An arginine on one helix of the target, followed immediately by an aspartate and a glutamate, put a positive charge beside two negative ones in this site. The target was an actinomycete AsnC/Lrp ligand-binding domain protein, and the binder was an antibody Fv. All structures and outcomes here came from computational prediction of the interface, not from measurement.

Target sequence: MVDPAAVGLGFEVLVNVTMEREDSATIGEFETALAAVREVRHAERLFGDPDYLLRVVTADLAGYAVLRDEKLATLPGVQRMTSTIVMKRIVEDRPLPVGPVHGTVRARPRRRQP

Starting design: VH: QVQLQQSGADLVRPGASVKLSCTASGFTSDGLNMHWVKQRPEQGLEWIGRIHLGNGNTKYAPKFQDKATLTADTSSNTAYLQLSSLTSEDTAVYYCGRLAEDGSWGQGTTLTVSS VL: DIVMTQSQKLMSTSVGDRVSITCKASQIDVDDVAWYQQKPGQSPKPLIYLDFARYTGVPDRFTGSGSGTDFTLTINNVQSDDLADYFCLQTAQTPYTFGAGTKLELK

Co-folded model of the target and the binder:
Amino acid sequence: MVDPAAVGLGFEVLVNVTMEREDSATIGEFETALAAVREVRHAERLFGDPDYLLRVVTADLAGYAVLRDEKLATLPGVQRMTSTIVMKRIVEDRPLPVGPVHGTVRARPRRRQP
Amino acid sequence: QVQLQQSGADLVRPGASVKLSCTASGFTSDGLNMHWVKQRPEQGLEWIGRIHLGNGNTKYAPKFQDKATLTADTSSNTAYLQLSSLTSEDTAVYYCGRLAEDGSWGQGTTLTVSS
Amino acid sequence: DIVMTQSQKLMSTSVGDRVSITCKASQIDVDDVAWYQQKPGQSPKPLIYLDFARYTGVPDRFTGSGSGTDFTLTINNVQSDDLADYFCLQTAQTPYTFGAGTKLELK
Repeated sequence: MVDPAAVGLGFEVLVNVTMEREDSATIGEFETALAAVREVRHAERLFGDPDYLLRVVTADLAGYAVLRDEKLATLPGVQRMTSTIVMKRIVEDRPLPVGPVHGTVRARPRRRQP
Repeated sequence: QVQLQQSGADLVRPGASVKLSCTASGFTSDGLNMHWVKQRPEQGLEWIGRIHLGNGNTKYAPKFQDKATLTADTSSNTAYLQLSSLTSEDTAVYYCGRLAEDGSWGQGTTLTVSS
Repeated sequence: DIVMTQSQKLMSTSVGDRVSITCKASQIDVDDVAWYQQKPGQSPKPLIYLDFARYTGVPDRFTGSGSGTDFTLTINNVQSDDLADYFCLQTAQTPYTFGAGTKLELK
């Protein structure tokens, strides 16, 4: 996997999205459009609020501002969007802890919104 | 750097319609969303809506859904704000602007609605 | 709609001072706040986006901060050229909404 920083995409933002409506048509349109946004590295639909958590990468903060206004805020059905800049990654893609080996659990921690 | 040139001041009668323009020029590698804002001294700044100059997609503030129509001409990089059924409440300065990277605003267009 | 409240409509200051202009959102998780400067007869000039980021060309003495509902534009070492109206704008949720503005003037 290519390190985003090595190709000039080292700016990472976690984006929380709240939808206007939760009907299947609205969700389907949003998810289809979201899948086309190449800067989105990771996207999860959540139970509760927010409805989605996105991890996006850009070259810099100004590039994120353009991405947000141009491609993210205009996704169909978006009511609210909040941005959390990633300052440091402490644990990434750690190997899974597997049984029956008696050892420490090696689970990827969920990122916390500040 | 992008420059935003707005149409000149206009004086119109109540009940009429007017179409204000905003032309983007200069080198742009950024997004194509153009935002419109109304400013009155006592009411401050109000976001009217946005239009994407490339595909014409719009979003309006609910307050302006029945007052404003946003259109665009992609061949000339021009956004338009049409205001209908004009009243004295529509007397204001209208700005076009970009909220992204450079945050540029046009010079403003003064609209006066007078009987 | 999210209401952005700038409780101070007028602030008096002196050249060289540090001034903090506040803006409060009517609900939590508003974290895409911008700040603008406007002088009489001119269009708004961008200062800050995404709460803390300066637009290109904006001097370091302008800083943005805050989170949740409370946002602040701080001007260090105020200069006479900084005397203007200042507005916050939230872009987290449509319709986007501005604060009513804070006028900064000399004592």

H: and L: mark the binder's heavy and light chains, each numbered sequentially, and unprefixed residues are the target's. At the start, that arginine, Arg68, formed a salt bridge with L:Asp32. The heavy chain met Asp69 and Glu70, while the light chain covered Leu61 and the strand from Gln79 to Ile85.

## Mutant 1: L:Ile28 and L:Tyr96

The variant with L:Ile28→Asn and L:Tyr96→Glu showed far poorer predicted binding. The isoleucine in CDR-L1 had only grazed Arg80, and the tyrosine in CDR-L3 Ala73. The mutant could not be placed reliably on the target, and such light contacts did not explain why or single out either edit.

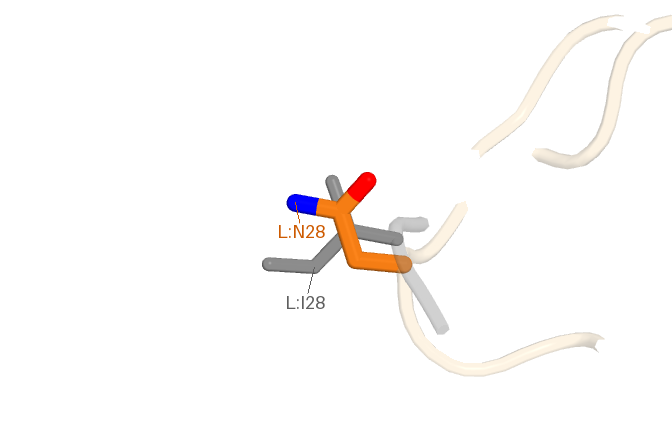
L:Ile28→Asn is laid onto the earlier pose, with the old side chain gray, the new one orange and no target residue (blue in other close-ups) near enough to draw. The close-ups each come from a single predicted structure, whose polar contacts are dashed; the text goes by what most predictions agree on, which may be fewer bonds.

## Mutant 2: L:Tyr49

Swapping in L:Tyr49→Gly gave a much weaker binder in the model. This framework tyrosine had rested against Leu61 and Ala65, and with glycine no dependable pose emerged. The ring probably supplied essential cover for this nonpolar face of the helix.

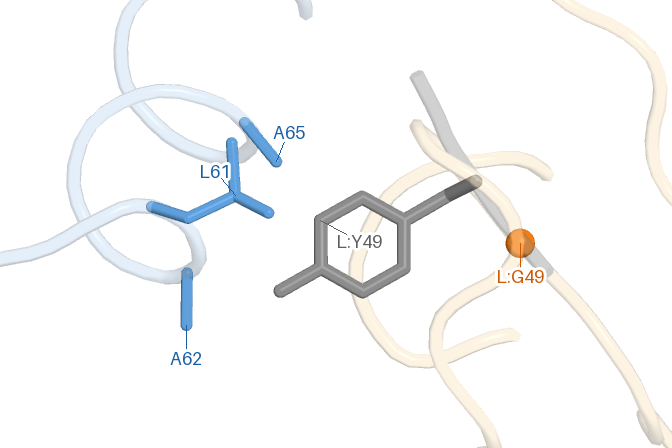
L:Tyr49→Gly is shown with Leu61, Ala62 and Ala65.

## Mutant 3: H:His52

With H:His52→Thr engineered in, the target was predicted to find an essentially unchanged partner. The CDR-H2 histidine had brushed Glu70, and threonine made no lasting contact, so little seemed to depend on it.

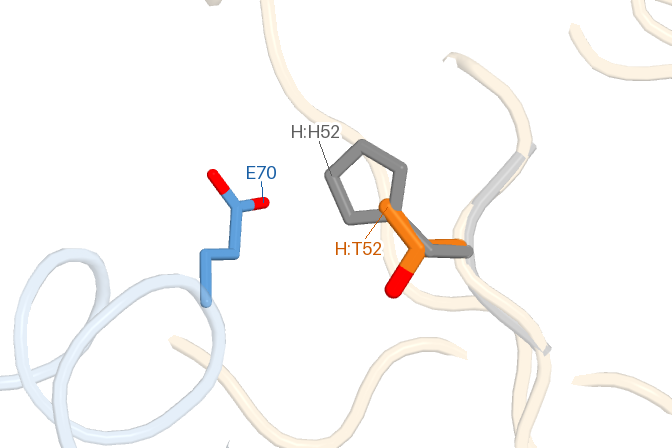
H:His52→Thr is shown with Glu70.

## Mutant 4: L:Gln93

The L:Gln93→Asp variant showed better predicted binding. In CDR-L3, glutamine had lain against Gln79 and Arg80. Aspartate kept the Arg80 contact, neighboring L:Thr94 gained hydrogen bonds to Gln79, and L:Leu50 reached Ala65. A negative charge beside the arginine plausibly helped. This became the working design.

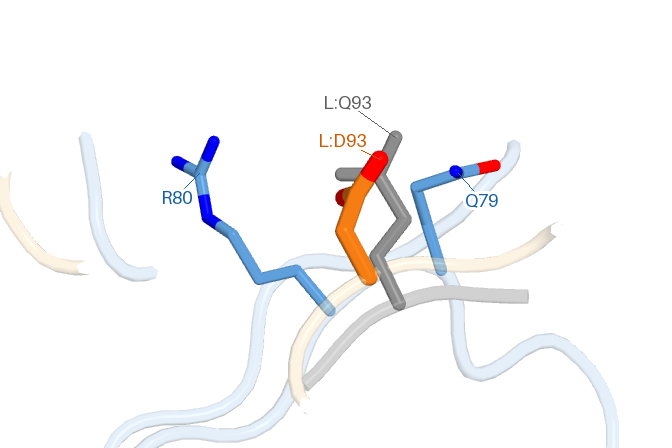
L:Gln93→Asp is shown with Gln79 and Arg80.

## Mutant 5: L:Leu50

Introducing L:Leu50→Tyr left a weaker binder by prediction. The CDR-L2 leucine had touched Leu61, Tyr64 and Ala65, and tyrosine added Arg68. Although CDR-L1 gained hydrogen bonds to Arg80, L:Asp32 stopped packing on Arg68 and L:Ala53 left Leu61. The larger ring may have crowded its neighbors.

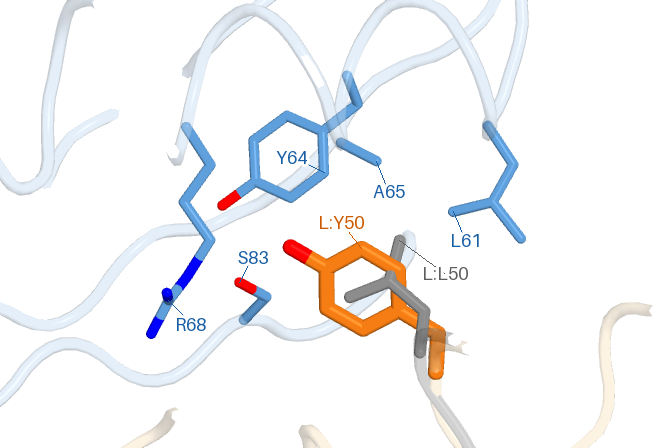
L:Leu50→Tyr is shown with Leu61, Tyr64, Ala65, Arg68 and Ser83.

## Mutant 6: H:Glu101

Given H:Glu101→Ser, the target was expected to find the binder a tighter partner. The CDR-H3 glutamate had sat against Val66. Serine touched both Val66 and Asp69, and H:Asn33 gained contact with Thr74. Removing a negative charge near Asp69 and Glu70 probably eased repulsion. The edit joined the working design.

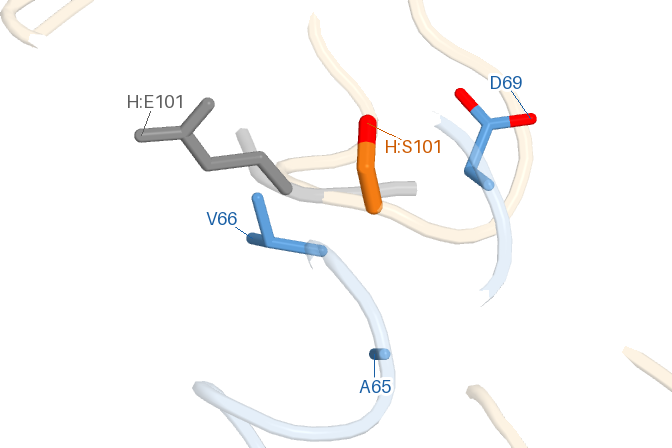
H:Glu101→Ser is shown with Ala65, Val66 and Asp69.

## Mutant 7: L:Asp31

The L:Asp31→Ile variant showed poorer computed binding. The CDR-L1 aspartate had touched Thr82 and hydrogen-bonded to the Ser83 backbone. Isoleucine lay against both residues but lost the bond, suggesting that nonpolar contact was a poor substitute along this strand.

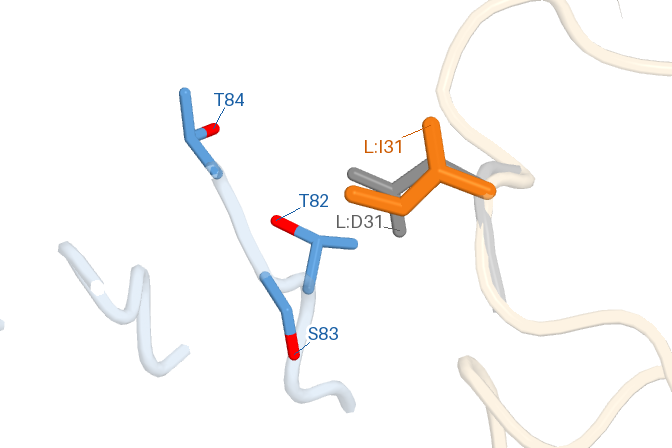
L:Asp31→Ile is shown with Thr82, Ser83 and Thr84.

## Mutant 8: L:Tyr49

With L:Tyr49→Trp swapped in, the binder ended up far weaker in the model. Tyrosine had covered Leu61, Ala62 and Ala65, whereas tryptophan shifted to Tyr64, Ala65 and Arg68. L:Asp32 gave up packing on Arg68 and gained contacts with Thr82 and Ser83. Taken with the glycine result, this suggested a spot closely fitted to tyrosine.

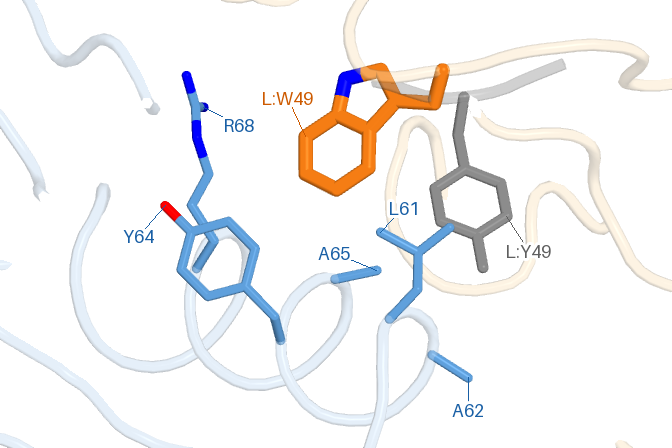
L:Tyr49→Trp is shown with Leu61, Ala62, Tyr64, Ala65 and Arg68.

## Mutant 9: L:Asp31 and L:Ala92

Engineering in L:Asp31→Glu and L:Ala92→Phe gave the target a much looser predicted partner. Glutamate preserved the aspartate's contacts. In CDR-L3, phenylalanine pressed on Arg80 and Thr82, but the alanine's backbone hydrogen bond with Met81 disappeared, as did the bond from L:Asp32 to Ser83. The ring may have pushed the loop off the strand, though neither edit was tested alone.

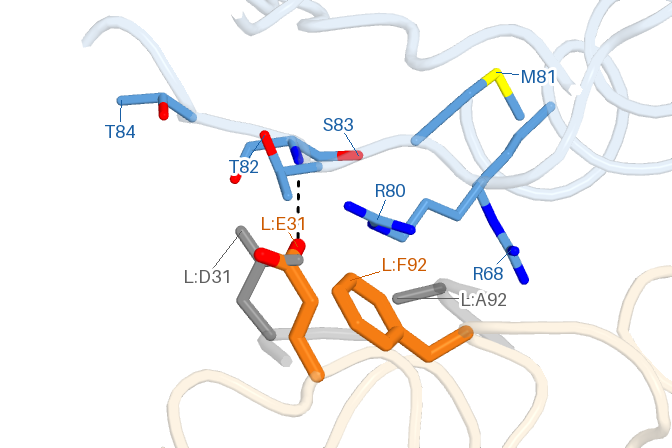
L:Ala92→Phe and L:Asp31→Glu are shown with Arg68 and the strand from Arg80 to Thr84.

## Mutant 10: H:His35

The H:His35→Tyr variant showed about the same predicted binding. Like the CDR-H1 histidine, tyrosine hydrogen-bonded to Asp69, and it also packed there, while H:Asn33 lost contact with Glu70 and Thr74. Either side chain apparently served as a partner for the aspartate.

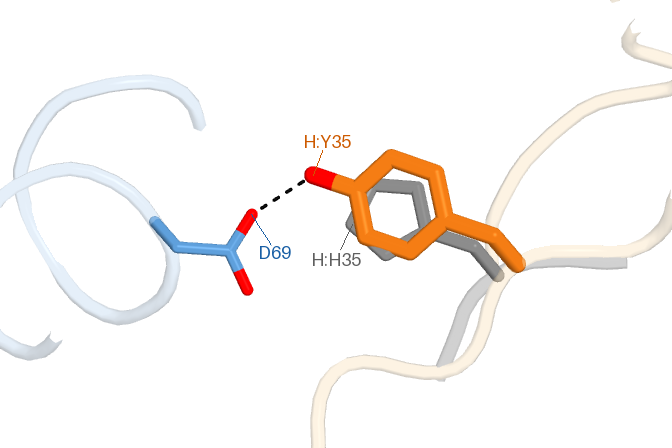
H:His35→Tyr is shown with Asp69.

## Mutant 11: H:Ser101

After H:Ser101→His, the binder was modelled to bind much like the working design. Histidine kept the Val66 contact and traded the one with Asp69 for a hydrogen bond to Glu70. Serine's earlier advantage therefore seemed to reflect the loss of negative charge more than small size.

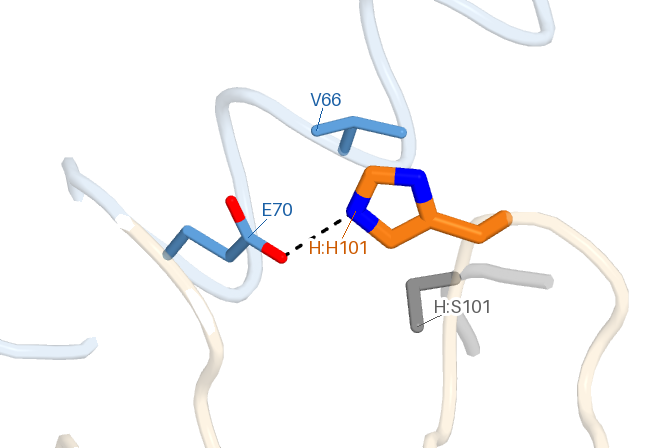
H:Ser101→His is shown with Val66 and Glu70, with the old binder laid onto the new pose.

## Mutant 12: H:Lys59 and L:Tyr96

With H:Lys59→Ser and L:Tyr96→Phe, the target was predicted to find a looser partner. The CDR-H2 lysine's salt bridge with Glu20 vanished, along with the tyrosine's faint touch on Ala73, and neither replacement held a contact. The lost charge pair was a likely cause, but the tyrosine's hydroxyl could also have mattered.

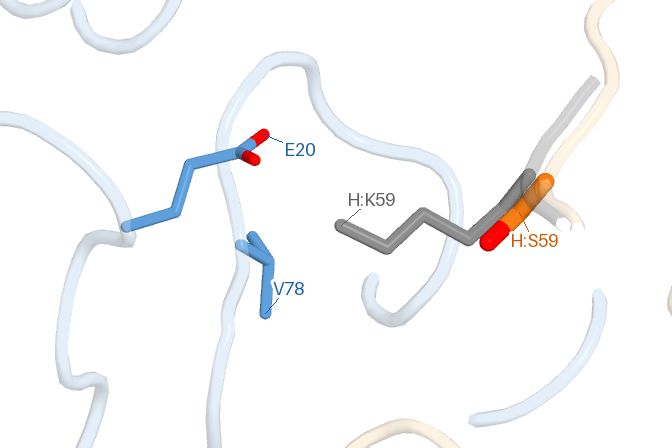
H:Lys59→Ser is shown with Glu20 and Val78.

## Mutant 13: H:Asn57 and L:Val30

The variant with H:Asn57→Gln and L:Val30→Gly showed better computed binding. In CDR-H2, glutamine skimmed Thr74 just as asparagine had. In CDR-L1, valine's slight contact with Arg80 gave way to glycine's with Thr82 and Ser83. L:Asp31 gained hydrogen bonds to the backbones of Ser83 and Ile85, and L:Gln27 one to Arg80, though some packing was lost. Glycine may have let the loop settle along the strand, but the edits were not separated. Both entered the working design.

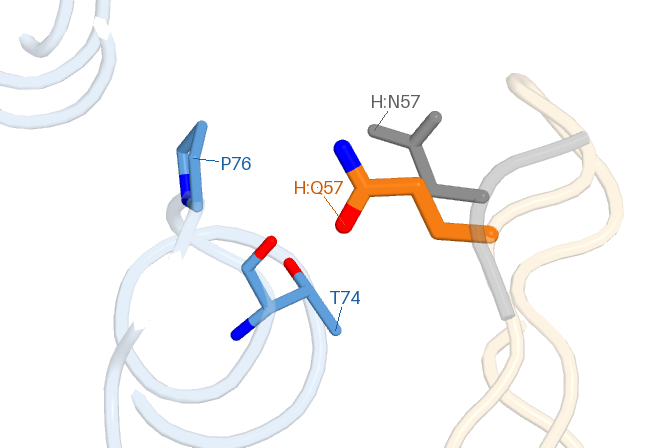
H:Asn57→Gln is shown with Thr74 and Pro76.

## Mutant 14: H:Gly31 and L:Asp29

Swapping in H:Gly31→Arg and L:Asp29→Asn left predicted binding about level with the working design. In CDR-H1, glycine had barely reached Glu70, and arginine leaned on Val66. In CDR-L1, asparagine grazed Arg80 where aspartate had held no contact. New heavy-chain hydrogen bonds to Glu70 perhaps offset the loss of a salt bridge between L:Asp93 and Arg80.

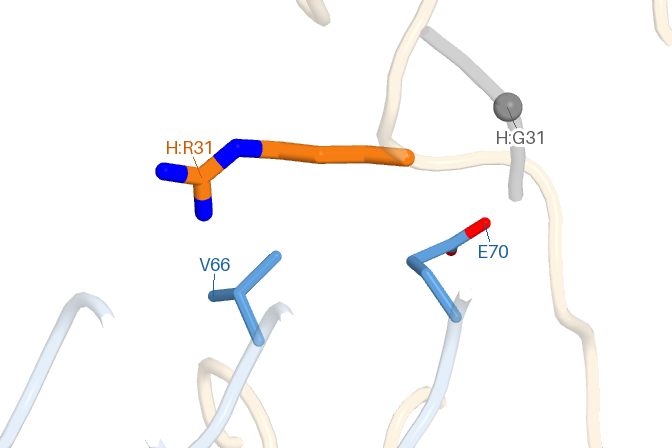
H:Gly31→Arg is shown with Val66 and Glu70.

## Mutant 15: H:Ala100 and L:Asp29

Built with H:Ala100→Leu and L:Asp29→Asn, the binder was a looser partner in the model. The CDR-H3 alanine had lightly touched Ala65, whereas leucine pressed on Asp69, and the asparagine again grazed Arg80. Despite gains elsewhere, H:His35 lost its hydrogen bond to Asp69 and H:Arg98 its salt bridge with Glu70. Nonpolar bulk may have disturbed this acidic pair, though the leucine was not tested alone.

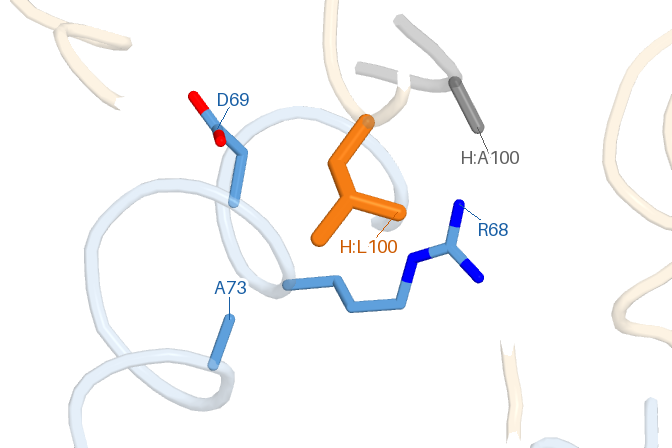
H:Ala100→Leu is shown with Arg68, Asp69 and Ala73.

## Mutant 16: H:His52

The H:His52→Phe variant showed roughly unchanged predicted binding. Histidine by now hydrogen-bonded to the Glu70 backbone, and phenylalanine simply lay against that residue. As with threonine, the position appeared tolerant.

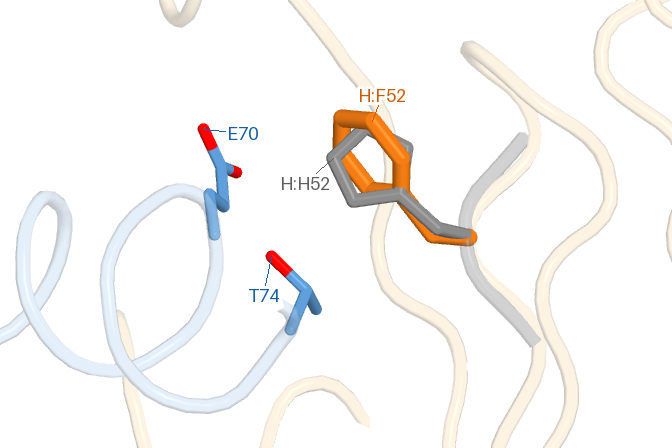
H:His52→Phe is shown with Glu70 and Thr74.

## Mutant 17: H:Leu99 and L:Asp29

With H:Leu99→Ile and L:Asp29→Asn, the binder came out weaker by prediction. Neither leucine nor isoleucine held a target contact, and the asparagine only brushed Arg80. Backbone hydrogen bonds formed elsewhere, but H:Arg98 lost its salt bridge with Glu70 and H:Ser101 left Val66 and Asp69. Isoleucine's branching may have reshaped CDR-H3, although the asparagine's share remained unknown.

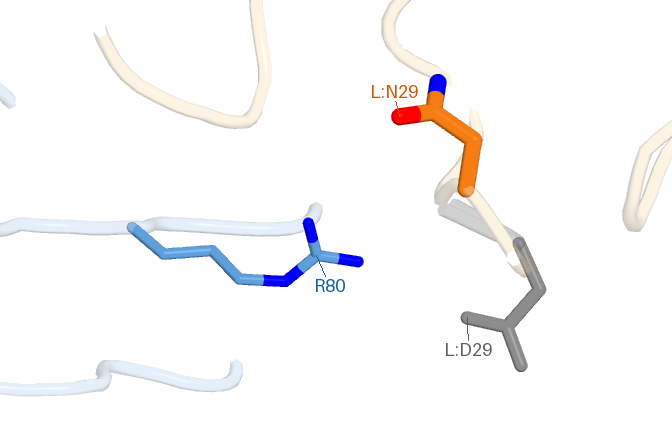
L:Asp29→Asn is shown with Arg80.

## The final design and the site's preferences

Mutant 13 was the best overall, with far better predicted binding than the start and a confidently modelled interface. It carried L:Gln93→Asp, H:Glu101→Ser, H:Asn57→Gln and L:Val30→Gly.

Final design: VH: QVQLQQSGADLVRPGASVKLSCTASGFTSDGLNMHWVKQRPEQGLEWIGRIHLGNGQTKYAPKFQDKATLTADTSSNTAYLQLSSLTSEDTAVYYCGRLASDGSWGQGTTLTVSS VL: DIVMTQSQKLMSTSVGDRVSITCKASQIDGDDVAWYQQKPGQSPKPLIYLDFARYTGVPDRFTGSGSGTDFTLTINNVQSDDLADYFCLQTADTPYTFGAGTKLELK

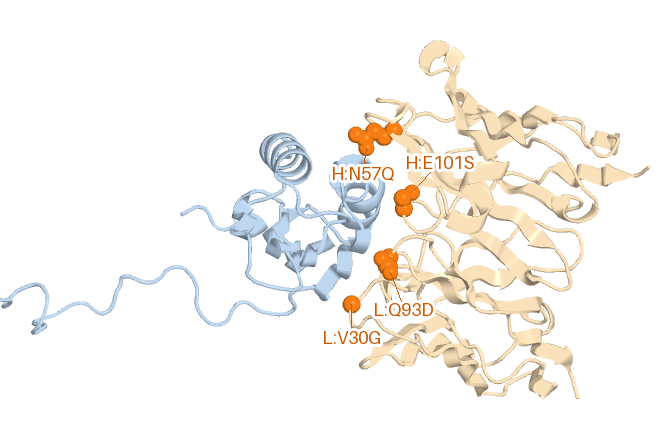
The final complex is shown with the target pale blue, the binder pale orange and the changed side chains as orange spheres.

On the helix, the predictions favored L:Tyr49 and L:Leu50 over the nonpolar patch around Leu61, with L:Asp32 paired to Arg68. Asp69 and Glu70 suited polar or positive partners: H:Asn33, histidine or tyrosine at H:35, H:Arg98, and serine or histidine at H:101. Glu20 was matched by H:Lys59.

Along the strand, they favored L:Asp93 beside Arg80 and hydrogen bonds from L:Ala92 and L:Asp31 to the target's backbone, possibly helped by a flexible L:Gly30. They disfavored glycine or tryptophan at L:49, tyrosine at L:50, isoleucine at L:31 and glutamate at H:101. Paired edits also cautioned against bulk at L:92 or H:100 and against changing H:Lys59, H:Leu99 or L:Tyr96. Added packing generally failed to make up for a lost hydrogen bond or salt bridge.